The target was an aconitase X swivel domain-containing protein from Phyllobacteriaceae. Its site joined a short strand, neighbouring loops and a helix bearing acidic side chains, and the binder was a nanobody. Computation, not measurement, supplied every structure and every judgment of whether a mutation strengthened, weakened or preserved binding.

Target sequence: MTPSDVRTTGVDVLVPGQCCGKPMQIEPLSFWGGFDSSDGRVIDRFHPAHTISLTGHILFMAHARGSSSGASVLAEAIRLRTAPAAFCLLQRDAIIAIGAMVAQRLYALPCPVLVFRDADRWSDLATQNRLRIDATPDGVDIEA

Starting nanobody: EVQLVESGGGLVQAGGSLRLSCVASGIPIKYHKLAWYRQPPGNERDWVATILYDKTRYADSVKGRFTVSRDNAKNTLYLQMNSLEPEDTATYYCWDNYYDIWGQGTLVTVSS

Predicted structure:
Amino acid sequence: MTPSDVRTTGVDVLVPGQCCGKPMQIEPLSFWGGFDSSDGRVIDRFHPAHTISLTGHILFMAHARGSSSGASVLAEAIRLRTAPAAFCLLQRDAIIAIGAMVAQRLYALPCPVLVFRDADRWSDLATQNRLRIDATPDGVDIEA
Amino acid sequence: EVQLVESGGGLVQAGGSLRLSCVASGIPIKYHKLAWYRQPPGNERDWVATILYDKTRYADSVKGRFTVSRDNAKNTLYLQMNSLEPEDTATYYCWDNYYDIWGQGTLVTVSS
């Protein structure tokens, strides 16, 4: 018998993990220079989400911006529990994935990182009130 | 300072229509997930509709009858309510996801 949960197709799992949270969609952000790991807030004063806390949200962002230094900022935010609960991306992003993997390895704290091939599905999920994500190396289950 | 102010509520007969407005000040709404909720008398606040960019989502009870939209130039969120039923009687609230803030509400009463 297939599992009770139906796998979400067209989603690649870069970093596995489990979480629940409210979706929040933002424009692309650089974690290096645009995000404060100490309080989980956007500090790029030109970003539409300037001052908004990303902590605990399932973050919908088409792609990240910025340099490889963003990985260390993200890993630190996960350690401090100020980071987003998860990343839902439209493009593969090594910087986000590395930051989340480092945090998982060093601190055993989950921060799943997903890449959606279907932008329509991605956009629909961002409108939900709350999501549960269960991502394994084999695939992902996402429930509203 | 950030504020949401609803208007357009009132008394309407079943089968009628109403358009609610929610004017936002202190924030541009273009990038925000915005929603309408309603609280029927003596009941909990229920989700009605959400808009995020060009995507909309509706509670099953209002699909096909209600339309959420926004006008970025007027910084205003709308709810067009058609084919109203007495069960639609409630105080209607708008909500902004980024700030987690609510308007004061506007009362809609649908009479038989």

Numbering ran sequentially along each chain, not by an antibody scheme. In the starting model, the binder's CDR1 reached target E27, P48 and exposed backbone, CDR2 spanned the strand and helix, and CDR3 lay against target M24, A49 and I52.

The first step, L52→G with Y53→E, was predicted to be very harmful. In CDR2, L52 had rested on target Q25, A126 and T127, while Y53 had hydrogen-bonded to target E27. The variant could not be placed reliably. Glycine probably left a gap, and glutamate may have been repelled by E27.

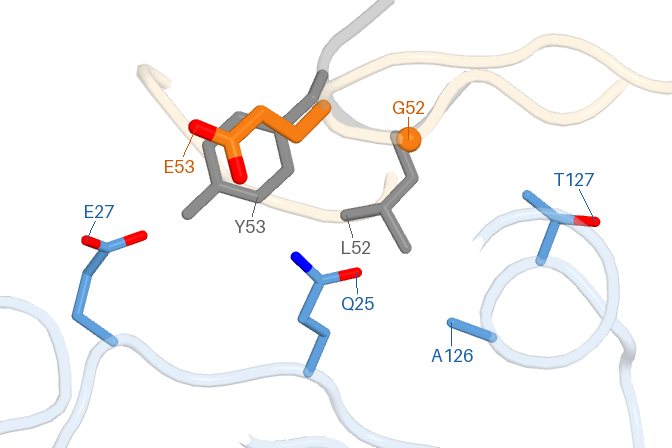
L52→G and Y53→E overlaid on the earlier pose, with old side chains gray, new ones orange, and target Q25, E27, A126 and T127 blue. The close-ups each come from a single predicted structure, whose polar contacts are dashed; some don't hold up in repeat predictions, and the text doesn't count them.

Returning to the start, L52→S with Y53→S was expected to reduce affinity sharply. No convincing arrangement emerged. Serine carries no charge, so repulsion alone could not explain both steps, and lost side-chain bulk was the likelier common cause.

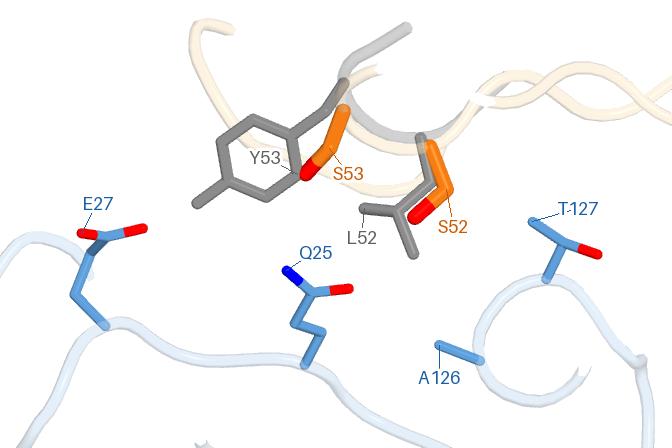
L52→S and Y53→S on the earlier pose, beside target Q25, E27, A126 and T127.

Y31→H with Y99→F was predicted to be strongly deleterious. Y31 in CDR1 had covered target E27 and P48, and Y99 in CDR3 had touched target I52. Histidine's smaller, more polar ring may have suited the proline less well, but the complex was uncertain and neither mutation was isolated.

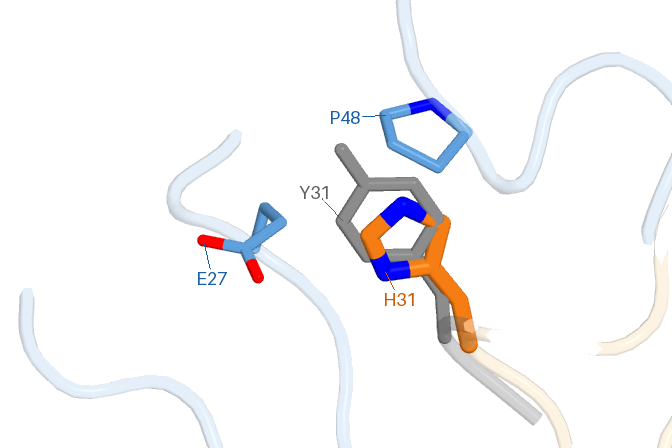
Y31→H beside target E27 and P48.

The CDR3 pair N97→Q and Y98→F was predicted to be helpful. N97 had only grazed target P23 and M24, whereas the longer glutamine hydrogen-bonded to the P23 backbone and lay against M24. F98 lost tyrosine's bond to the target Q25 backbone and its contact with I26, but kept M24, A49 and I52. Glutamine's reach offered a plausible, though unseparated, contribution. Both mutations were carried forward as the best design so far.

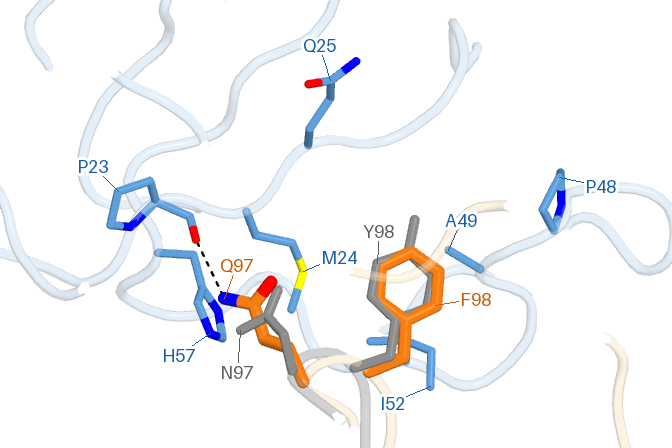
N97→Q and Y98→F among target P23, M24, Q25, A49 and I52.

On that background, L52→E with R57→K was expected to reduce affinity greatly. R57 in CDR2 had hydrogen-bonded to target T127 and N129 and leaned on Q128. The variant's position was unresolved, but lysine may have lacked arginine's spread of donors, and glutamate would have put a charge where leucine had fitted against target A126.

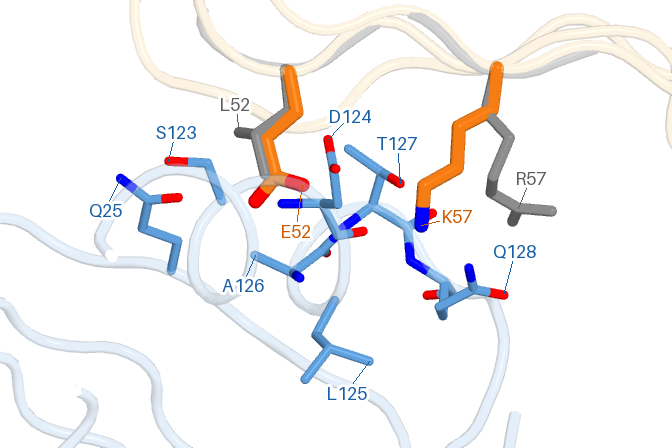
L52→E and R57→K on the earlier pose, near target Q25, A126, T127 and Q128.

The next step, R57→L with Y99→M, was predicted to be very harmful and gave no dependable complex. Leucine's side chain could not reproduce arginine's hydrogen bonds to the target, and flexible methionine may have covered target I52 less well than a ring.

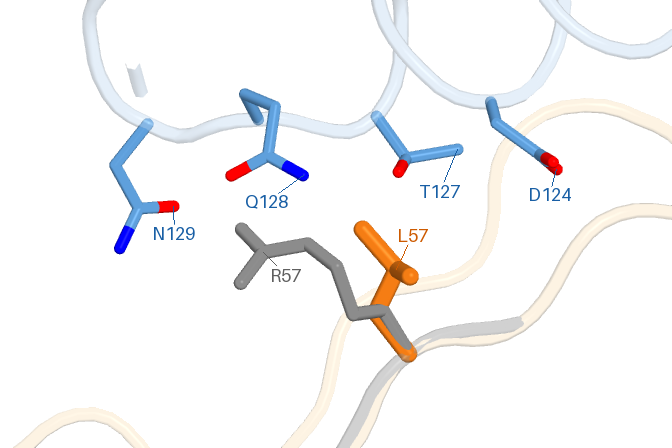
R57→L on the earlier pose, near target T127, Q128 and N129.

For Y31→F with K55→Y, the prediction was strongly deleterious. K55 in CDR2 had formed salt bridges with target D120 and D124, which neutral tyrosine could not replace. That seemed a greater loss than the hydroxyl of binder Y31, although no reliable structure was available to check.

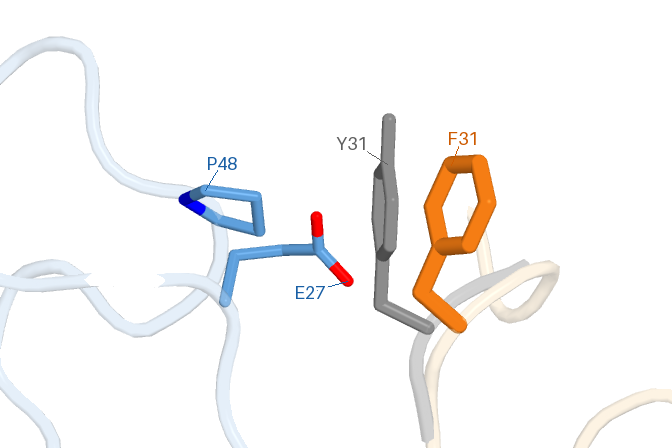
Y31→F on the earlier pose, beside target E27 and P48.

K33→Y with K55→R was expected to reduce affinity severely, and the binder's placement became doubtful. K33 in CDR1 had hydrogen-bonded to the target backbone at P23, A126 and Q128. An ammonium group can serve several carbonyls at once, as a tyrosine hydroxyl cannot. Arginine preserved the charge at binder position 55 but changed its shape.

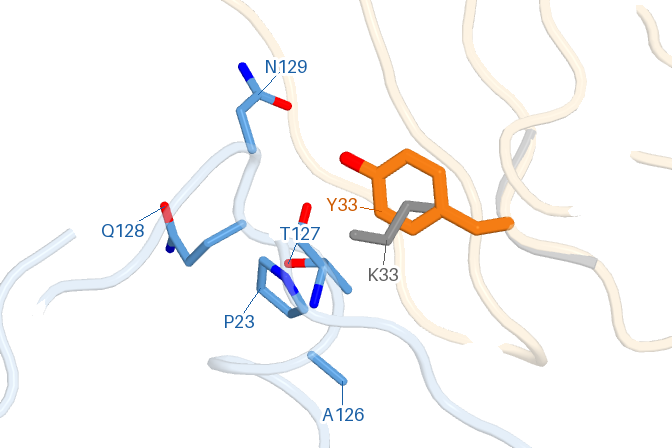
K33→Y on the earlier pose, among target P23, A126, T127 and Q128.

Combining H32→I with K55→L was predicted to be very harmful. H32 in CDR1 had made no lasting target contact, while leucine removed the charge facing target D120 and D124. With no trustworthy model, lost salt bridges were the simplest inference, though a change in CDR1 shape remained possible.

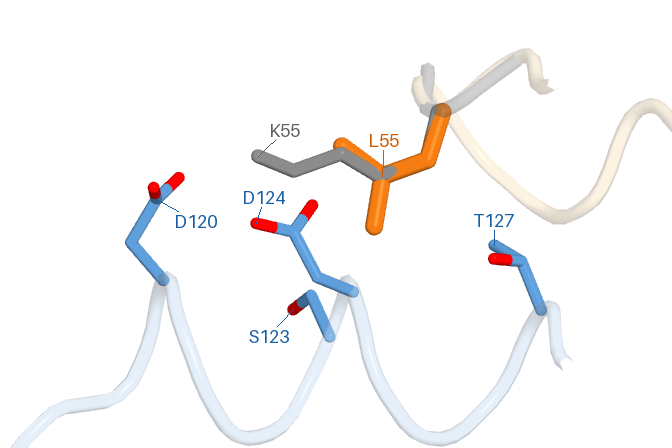
K55→L on the earlier pose, beside target D120, S123 and D124.

Y31→L with Y53→F was predicted to be highly deleterious, and no clear binding mode appeared. The pair removed both the ring lying on target E27 and P48 and the hydroxyl suited to bonding with E27, so it probably weakened that edge of the site from both sides.

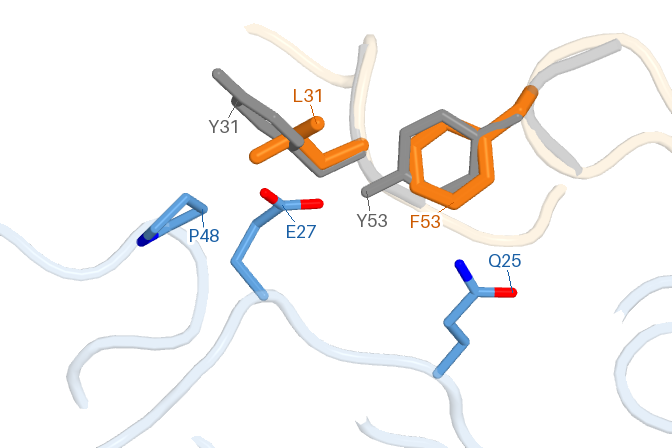
Y31→L and Y53→F on the earlier pose, near target Q25, E27 and P48.

Y31→F with the reversion F98→Y was expected to reduce affinity. F31 still covered target E27 and P48, while Y98 regained its bond to the target Q25 backbone but lost A49. An added hydrogen bond was thus no guarantee of improvement, perhaps because a hydroxyl must shed water to form it. Since F31 allowed a defined complex here, K55→Y became the likelier cause of their earlier joint loss.

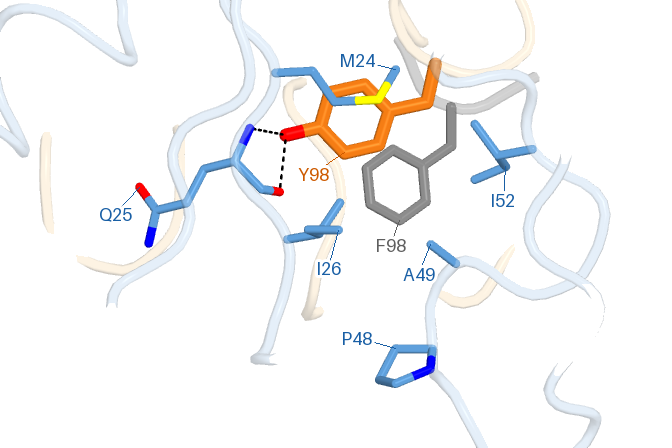
F98→Y among target M24, Q25, A49 and I52.

A step pairing K33→L with F98→I was predicted to be very harmful and left the interface undefined. Leucine could not supply lysine's hydrogen bonds to the target backbone, and isoleucine presumably covered less of target M24, A49 and I52 than phenylalanine had.

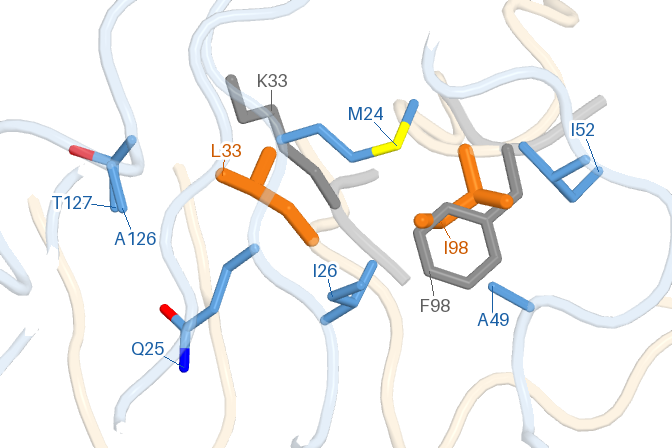
F98→I and K33→L with target M24, A49, I52, A126 and T127.

T50→A with K55→R was expected to reduce affinity greatly, and the variant had no settled position. T50 in CDR2 had only brushed target T127 and N129. Arginine may therefore have fitted target D120 and D124 poorly despite its charge, although threonine could also have supported the binder's own structure.

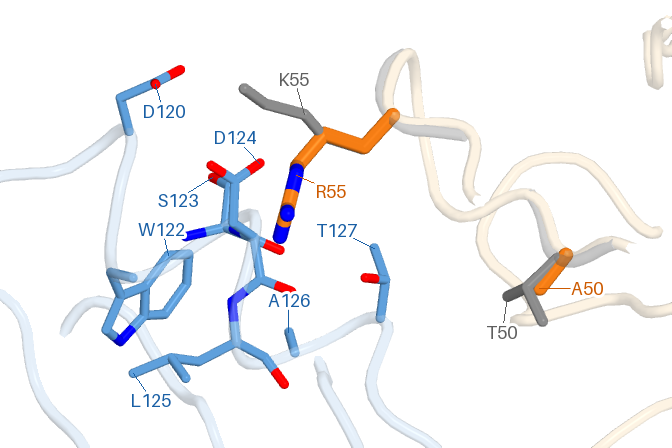
K55→R and T50→A on the earlier pose, near target D120, S123, D124 and T127.

H32→V with F98→W was predicted to be strongly beneficial. Tryptophan retained target M24, A49 and I52 and extended to P48, suggesting that its broad ring covered this nonpolar patch more fully. V32, like histidine, made no persistent target contact, but might have helped indirectly. Although binder R57 lost its hydrogen bond to target N129, this became the best design so far, and both mutations were kept.

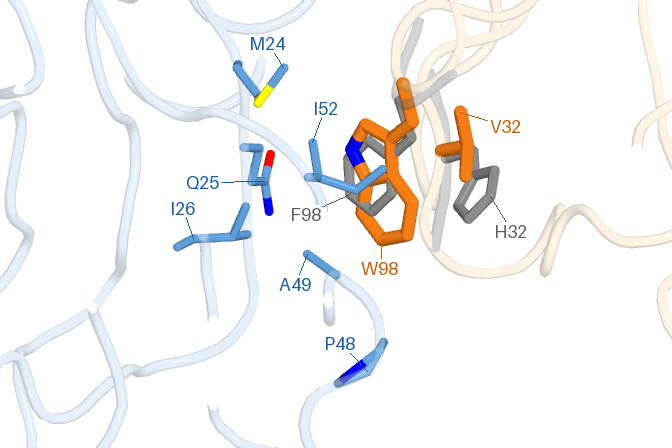
F98→W and H32→V with target M24, P48, A49 and I52.

From there, T50→L with Y53→W was predicted to be harmful. L50 gained contact with target T127, but W53 merely lay against target E27, giving up tyrosine's hydrogen bond and its contact with Q25. Binder K33 lost its bond to the target P23 backbone, and binder R57 lost the T127 backbone and Q128. The added bulk may have nudged the binder out of register.

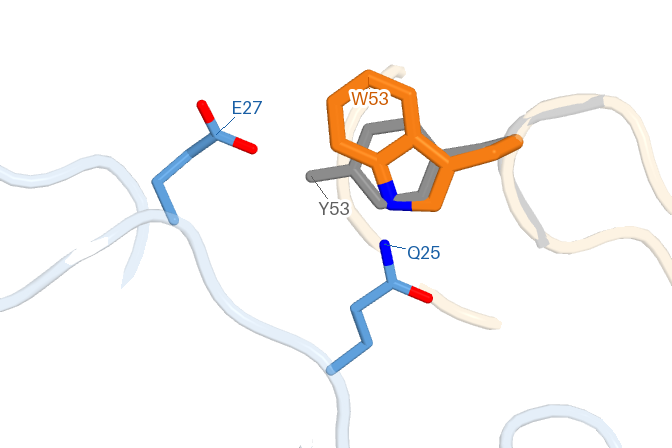
Y53→W beside target Q25 and E27.

Q97→F with W98→N was expected to reduce affinity sharply, and no credible complex resulted. The pair reversed the local chemistry, probably offering a nonpolar ring to the target P23 backbone and a small amide to the patch that tryptophan had covered.

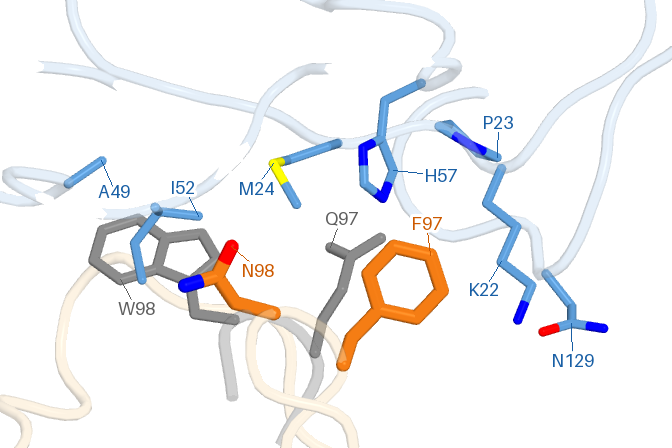
W98→N and Q97→F on the earlier pose, near target P23, M24, A49 and I52.

Y31→L with K55→R was predicted to be strongly deleterious. The new contacts could not be established, but the ring on target P48 was gone and the group facing target D120 and D124 was reshaped. Each mutation had appeared in an earlier large loss, always with a partner, so neither could be blamed alone.

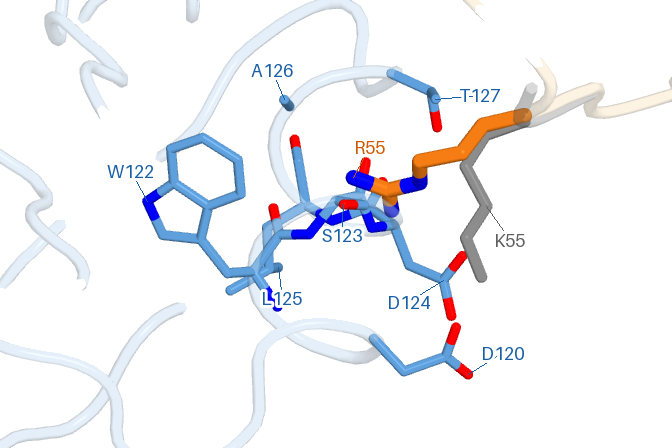
K55→R on the earlier pose, beside target D120, S123 and D124.

The best design overall carried H32→V, N97→Q and Y98→W, which together were expected to enhance affinity greatly over the start.

Final nanobody: EVQLVESGGGLVQAGGSLRLSCVASGIPIKYVKLAWYRQPPGNERDWVATILYDKTRYADSVKGRFTVSRDNAKNTLYLQMNSLEPEDTATYYCWDQWYDIWGQGTLVTVSS

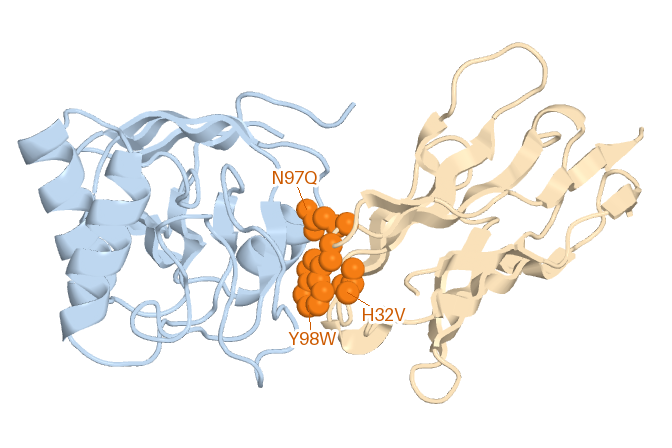
The final complex, with the target pale blue, the binder pale orange, and side chains that differ from the start as orange spheres.

The predictions favored a broad aromatic ring at binder position 98 over target M24, P48, A49 and I52, beside a glutamine at 97 that reached the target backbone. Valine at 32 accompanied the larger gain without an evident contact. Elsewhere on the binder, they favored lysine at 33 for backbone carbonyls, lysine at 55 for the acidic helix, arginine at 57 for target T127, leucine at 52 between strand and helix, and tyrosines at 31, 53 and 99. They disfavored variants that shrank the packing side chains, put acids at 52 or 53, enlarged 50 and 53 together, or replaced the basic residues, even with one another. Because mutations always came in pairs, these preferences for individual positions remained inferences.